Nanobody variants against a DNA-binding protein from Chloroflexota

Target sequence: MEGSNLIPLSEAAKYLGISRQRLHQLIANKQIQAIRLGRYHYIEKAELERYLQLPVGRPYAPRTTDNNSLDN

Starting nanobody, numbered sequentially along the chain: QVQLQESGGGLVQAGGSLRLSCAASGGTSSLSYMGWFRQAPGKEREFVAASLYLLGRTYYADSVRGRFTISRDNAKNTVYLEMNSLKPEDTAVYYCAAATGVSRGWRDTSALDFWGQGTQVTVSS

Predicted structure:
Amino acid sequence: MEGSNLIPLSEAAKYLGISRQRLHQLIANKQIQAIRLGRYHYIEKAELERYLQLPVGRPYAPRTTDNNSLDN
Amino acid sequence: QVQLQESGGGLVQAGGSLRLSCAASGGTSSLSYMGWFRQAPGKEREFVAASLYLLGRTYYADSVRGRFTISRDNAKNTVYLEMNSLKPEDTAVYYCAAATGVSRGWRDTSALDFWGQGTQVTVSS
Repeated sequence: MEGSNLIPLSEAAKYLGISRQRLHQLIANKQIQAIRLGRYHYIEKAELERYLQLPVGRPYAPRTTDNNSLDN
Repeated sequence: QVQLQESGGGLVQAGGSLRLSCAASGGTSSLSYMGWFRQAPGKEREFVAASLYLLGRTYYADSVRGRFTISRDNAKNTVYLEMNSLKPEDTAVYYCAAATGVSRGWRDTSALDFWGQGTQVTVSS
């Protein structure tokens, strides 16, 4: 199950440093895509990476000798 | 108020290594972003590396990829920059930077809330 890759809206808003209201506006304007599981909405980590214009994420691996693989 | 304290700068020969540390204190908020920027004489401060806490990801400027490694100790609110295979072009003041939220301009200095005083790194040929 991919629950660890799903961020609740409240946590996503905090992470982005914006209000929950502003996050809802971004979702309504289709600038951030949310997904619905039951009665709750989430944002995937990959969607936050896309929105923040981060490089395509490399898989995290604690192989510490390489500059592109030191993720937690 | 969050305060950032860098350490570990110094003089090193080309090809050498240094490890920088930056400890955050004073704040109660989670720091979603901790990272490093650098400023060489006569140049603008530029992004070096970042650790984005919630995403569990690290990111690097192309010029340092393969040579620098950022890591973070969340229990200590401390970020490290291990610099290997140093070149004279890496000579700069290195600044620790942090923010409580991550914006789309996260590589721009204007997007960061807190800054350290900087630590000098000098790489001789």

All structures and binding effects described here were computed, and none was measured.

(1) Phenylalanine in place of the binder's Tyr59, in CDR2, left predicted binding about the same. Both rings lay against target Leu54 and Pro55, so the hydroxyl seemed dispensable. The pose shifted and binder Arg57 gained a hydrogen bond to the Pro55 backbone, but the starting design was kept.

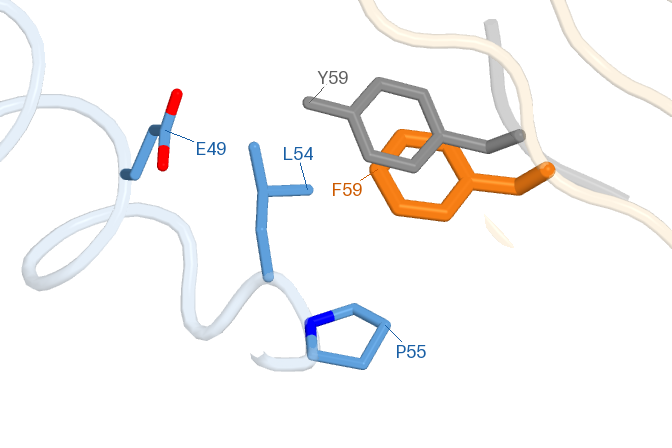
Phenylalanine in place of Tyr59 near target Glu49, Leu54 and Pro55, with the old side chain gray, the new one orange and target residues blue. Dashes in these pictures mark polar contacts in a single prediction; the text goes by what most predictions agree on, which may be fewer bonds.

(2) Methionine in place of binder Leu54, serine in place of Gly56 and tyrosine in place of Ser103 were together predicted to weaken binding. Leu54, in CDR2, had rested on target Ile7 and Tyr15, its backbone hydrogen-bonded to Lys45; the other two had only grazed the target. No reliable pose emerged, and the cause could not be isolated.

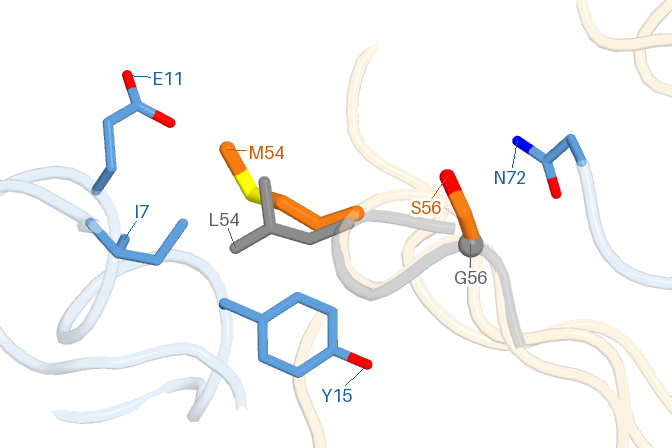
Methionine and serine in place of Leu54 and Gly56, overlaid on the earlier pose, with target Ile7, Glu11 and Tyr15.

(3) With leucine in place of binder Val102, in CDR3, the predicted effect was negative. Valine had contacted target Tyr15 and Leu52 and shared a backbone hydrogen bond with Tyr15. The variant could not be placed with confidence, perhaps because a longer side chain disturbed that close approach.

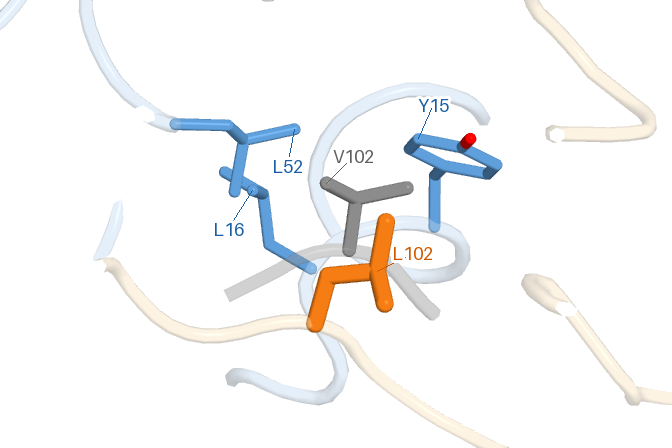
Leucine in place of Val102, with target Tyr15, Leu16 and Leu52.

(4) Threonine in place of Gly101 and glutamate in place of Trp106, both in the binder's CDR3, were predicted to weaken binding. Gly101 had skimmed target residues 14 to 17, while Trp106 lay on target Leu54 and hydrogen-bonded to the Leu52 backbone. The new pose was uncertain. Crowding at 101, or a charge replacing the large nonpolar ring, could have been responsible.

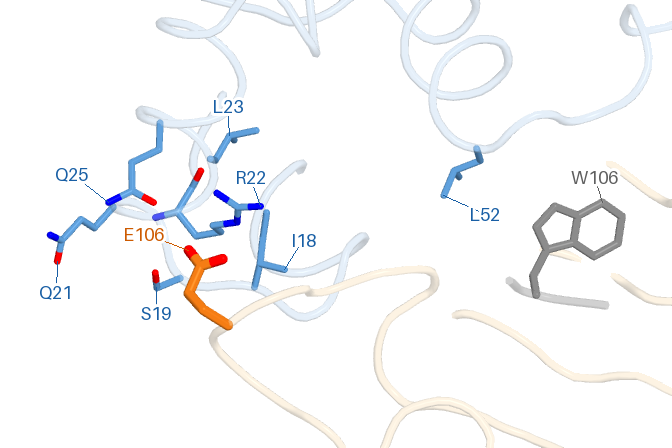
Glutamate in place of Trp106, overlaid on the earlier pose, with target residues including Ile18, Arg22 and Leu52.

(5) Valine in place of binder Ser103 also had a negative predicted effect. Serine had only brushed target Leu52, which did little to explain why the variant lacked a dependable pose. A branched side chain may have suited the CDR3 loop poorly.

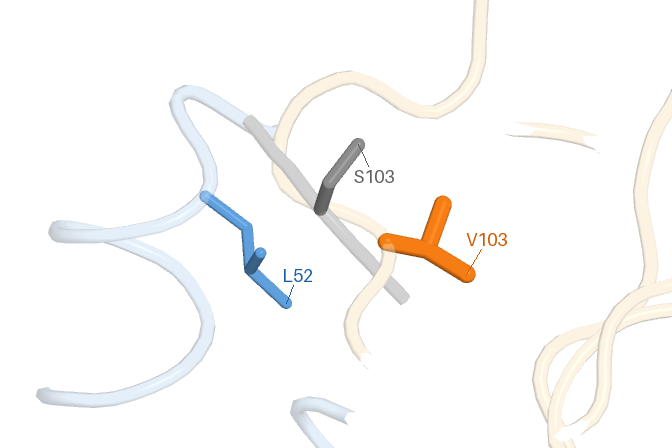
Valine in place of Ser103, overlaid on the earlier pose, with target Leu52.

(6) Tyrosine in place of binder Ser32, isoleucine in place of Tyr33 and alanine in place of Ser103 were predicted to strengthen binding, giving the best design so far. In CDR1, Tyr32 reached target Lys14 as well as Tyr15, which serine had already touched. Position 33 still made no steady contact, and 103 remained marginal. As the pose shifted, binder Tyr59 gained a hydrogen bond to target Glu49, and binder Arg104 met target Leu54. The ring's wider coverage may have helped, but no substitution was tested alone.

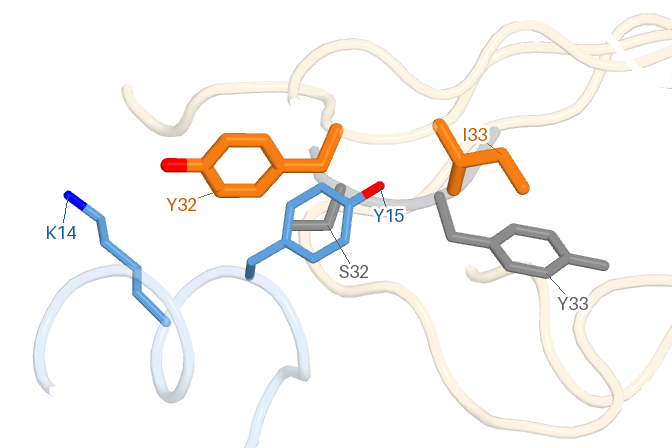
Tyrosine and isoleucine in place of Ser32 and Tyr33, with target Lys14 and Tyr15.

(7) Tyrosine in place of binder Arg57, in CDR2, was predicted to weaken binding greatly. Arginine had formed a salt bridge with target Glu49, which a neutral ring cannot reproduce. No trustworthy pose remained, suggesting that the charge pair helped anchor the binder.

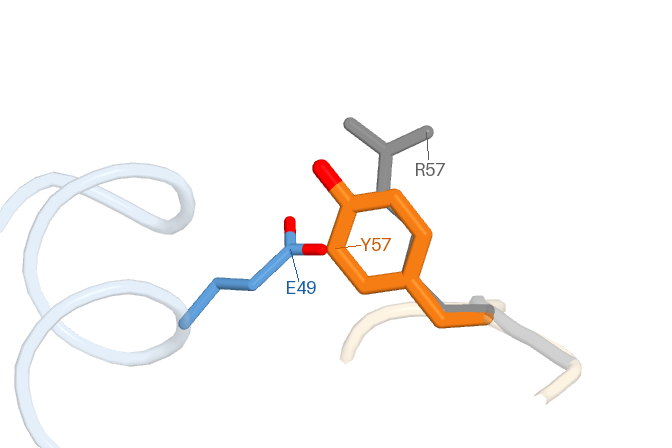
Tyrosine in place of Arg57, overlaid on the earlier pose, with target Glu49.

(8) For isoleucine in place of binder Tyr32, glutamine in place of Leu54 and methionine in place of Gly105, the predicted effect was strongly negative. The pose was unresolved. The variant removed the ring beside target Lys14 and Tyr15, made the side chain facing Ile7 polar, and added bulk where glycine had grazed target Leu52, Leu54 and Val56. Any of these could have contributed.

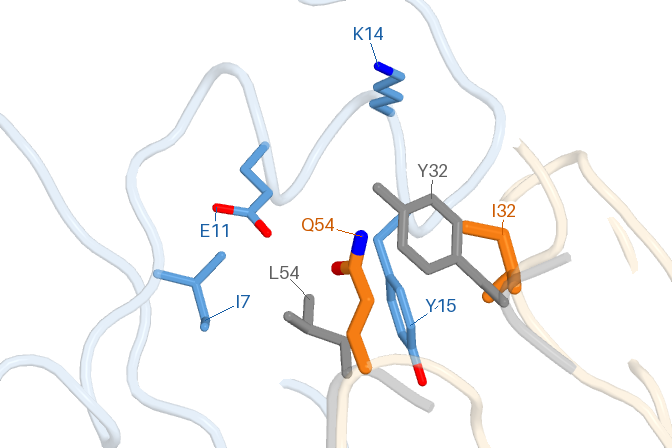
Glutamine and isoleucine in place of Leu54 and Tyr32, overlaid on the earlier pose, with target Ile7, Lys14 and Tyr15.

(9) Restoring serine in place of binder Tyr32, with proline in place of Arg104 in CDR3, was predicted to weaken binding. Ser32 hydrogen-bonded to target Tyr15 but missed Lys14. Arg104 had spanned target Tyr51, Leu52 and Leu54, whereas proline touched only Tyr51. The pose moved, and binder Tyr59 lost its bond to target Glu49. The new hydrogen bonding apparently did not offset these losses.

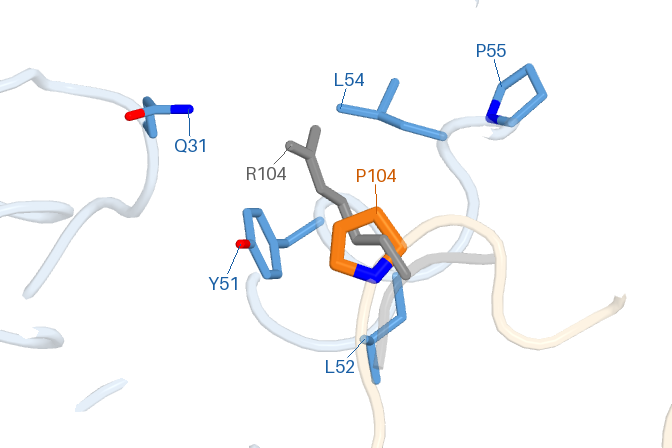
Proline in place of Arg104, with target Tyr51, Leu52, Leu54 and Pro55.

(10) A large weakening was predicted for histidine in place of binder Leu54 with isoleucine in place of Val102. Both original residues had pressed against target Tyr15 and made backbone hydrogen bonds to the target. No convincing pose was found. A polar ring at 54 or extra bulk at 102 may have disrupted the fit, the latter in keeping with variant 3.

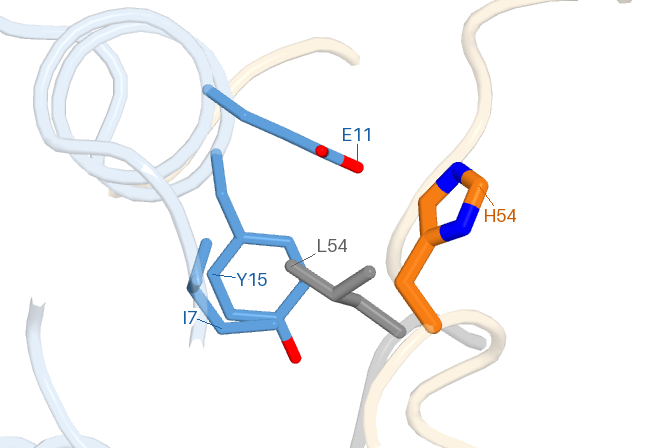
Histidine in place of Leu54, overlaid on the earlier pose, with target Ile7, Glu11 and Tyr15.

(11) Methionine in place of binder Leu54, phenylalanine in place of Arg104 and tyrosine in place of Trp106 had a strongly negative predicted effect. Leu54 had covered target Ile7 and Tyr15, and both CDR3 residues had contacted target Leu52. The variant had no reliable pose, hinting that nonpolar character alone was insufficient and that shape mattered too.

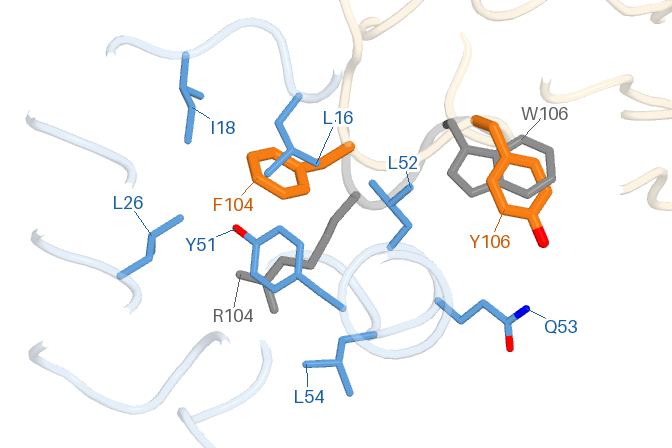
Phenylalanine and tyrosine in place of Arg104 and Trp106, overlaid on the earlier pose, with target Tyr51, Leu52 and Leu54.

(12) Proline in place of binder Arg104 and arginine in place of Gly105 were predicted to weaken binding sharply. Both positions had faced target Leu52 and Leu54, and the new placement was uncertain. Proline had still allowed a pose in variant 9, so replacing the flexible glycine may have added to the cost, although the variants also differed at position 32.

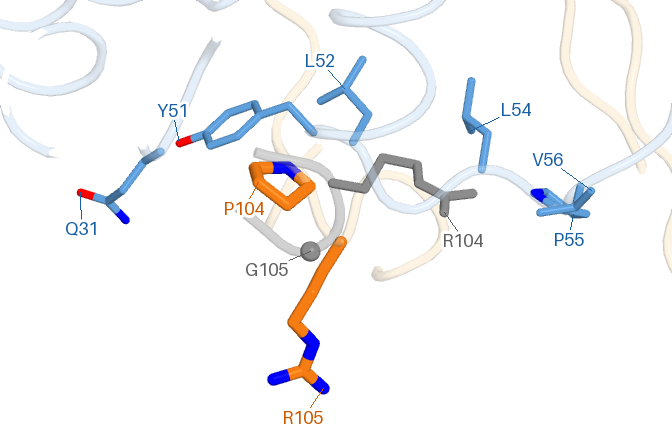
Proline and arginine in place of Arg104 and Gly105, with target Tyr51, Leu52, Leu54 and Val56.

(13) The predicted effect was negative for isoleucine in place of binder Leu55, with lysine in place of both Gly101 and Arg104. In CDR2, Ile55 kept leucine's contacts with target Tyr15 and Lys45 but lost Leu48 and Glu49. Lys101 leaned on target Gly17, and Lys104 retained target Tyr51 and Leu52 but not Leu54. The shifted pose also lacked the bond from binder Tyr59 to Glu49. Sparser packing was a plausible cause.

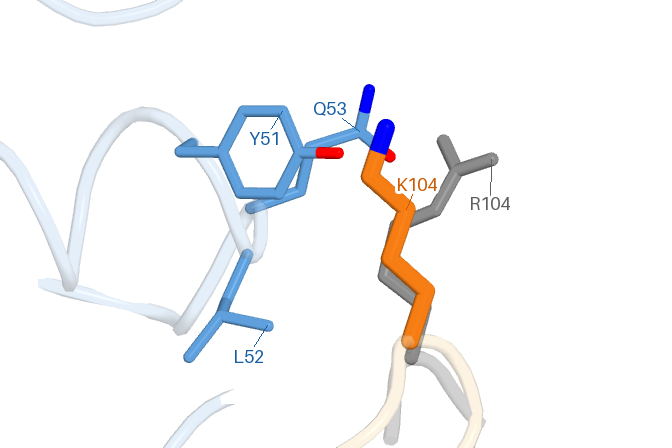
Lysine in place of Arg104, with the earlier binder overlaid on the new pose, beside target Tyr51, Leu52 and Gln53.

(14) Glutamine in place of binder Leu55 and tyrosine in place of Arg104 were predicted to weaken binding substantially. Leu55 had nestled among target Tyr15, Lys45, Leu48 and Glu49, a site that may suit a polar amide poorly. A rigid ring might likewise fail to follow arginine's path across target Tyr51, Leu52 and Leu54. With no dependable pose, both explanations remained tentative.

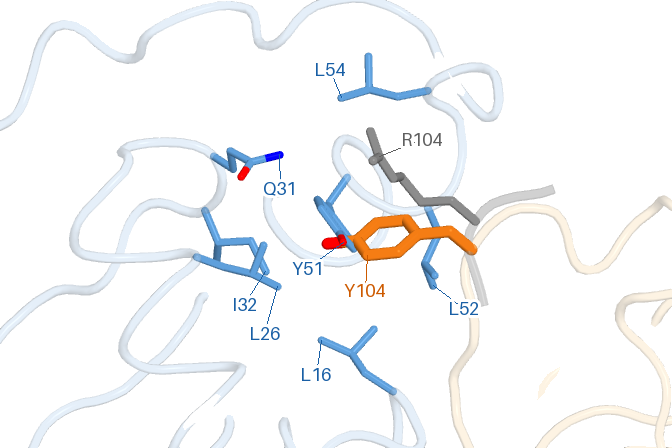
Tyrosine in place of Arg104, overlaid on the earlier pose, with target Tyr51, Leu52 and Leu54.

(15) Leucine in place of binder Tyr59 was predicted to strengthen binding greatly, and this variant became the best design so far. Tyrosine had contacted and hydrogen-bonded to target Glu49, whereas leucine settled on target Pro55. In the shifted pose, binder Leu52 and Arg57 reached target Leu54, which binder Arg104 left, and the backbone of binder Tyr53 hydrogen-bonded to target Tyr15. Since phenylalanine had changed little in the starting design, the gain probably came from a smaller nonpolar side chain letting CDR2 seat better.

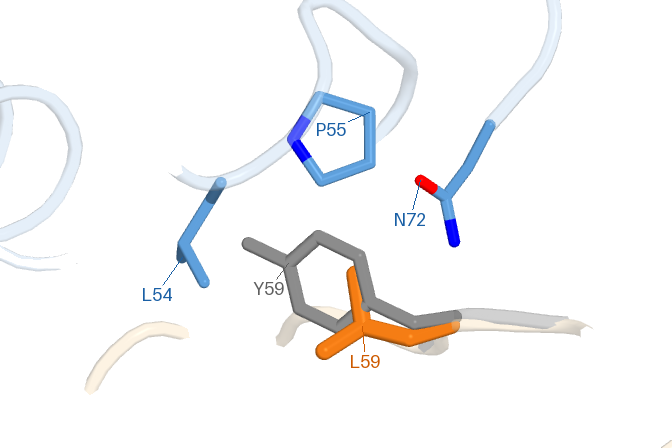
Leucine in place of Tyr59, with the earlier binder overlaid on the new pose, beside target Leu54 and Pro55.

(16) With glutamate in place of binder Tyr53 in CDR2 and methionine in place of Leu112 in CDR3, the predicted effect was positive, and both were kept. Position 53 retained its backbone hydrogen bond to target Tyr15, and neither residue at 112 touched the target steadily. These contacts did not explain the gain.

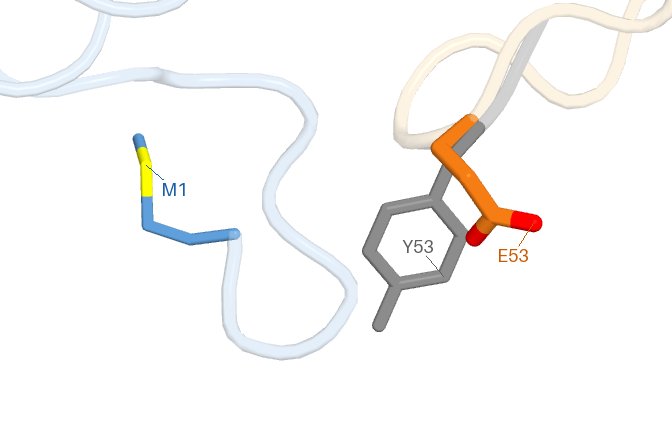
Glutamate in place of Tyr53, with target Met1.

Variant 16 was the best overall and was predicted, with a confidently modelled interface, to bind far more strongly than the starting design. It carried forward Tyr32, Ile33, Glu53, Leu59, Ala103 and Met112.

Final sequence: QVQLQESGGGLVQAGGSLRLSCAASGGTSSLYIMGWFRQAPGKEREFVAASLELLGRTLYADSVRGRFTISRDNAKNTVYLEMNSLKPEDTAVYYCAAATGVARGWRDTSAMDFWGQGTQVTVSS

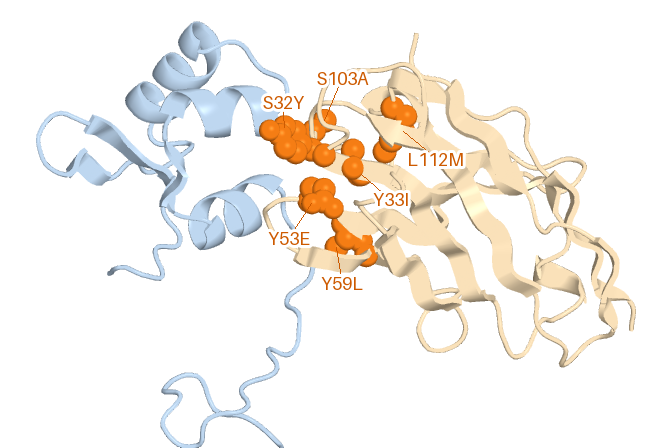
The whole final complex, with the target pale blue, the binder pale orange and side chains that differ from the start as orange spheres.

The predictions favored close coverage of two largely nonpolar target regions. Around the target's helical Tyr15, the binder used an aromatic ring at 32, leucines at 54 and 55 and a compact valine at 102, with backbone hydrogen bonds from 53, 54 and 102. Along target Tyr51 to Pro55, it used leucines at 52 and 59, with Arg104 and Trp106 providing both packing and hydrogen bonds to the target backbone. Binder Arg57 supplied a positive charge opposite target Glu49.

Single substitutions argued against losing that arginine, lengthening Val102 or placing valine at 103, and favored leucine over tyrosine at 59. Less certainly, because the evidence came from combined substitutions, the predictions disfavored replacing binder Leu54, Leu55, Arg104 or Trp106, even with similar residues, or adding side chains at Gly101 and Gly105.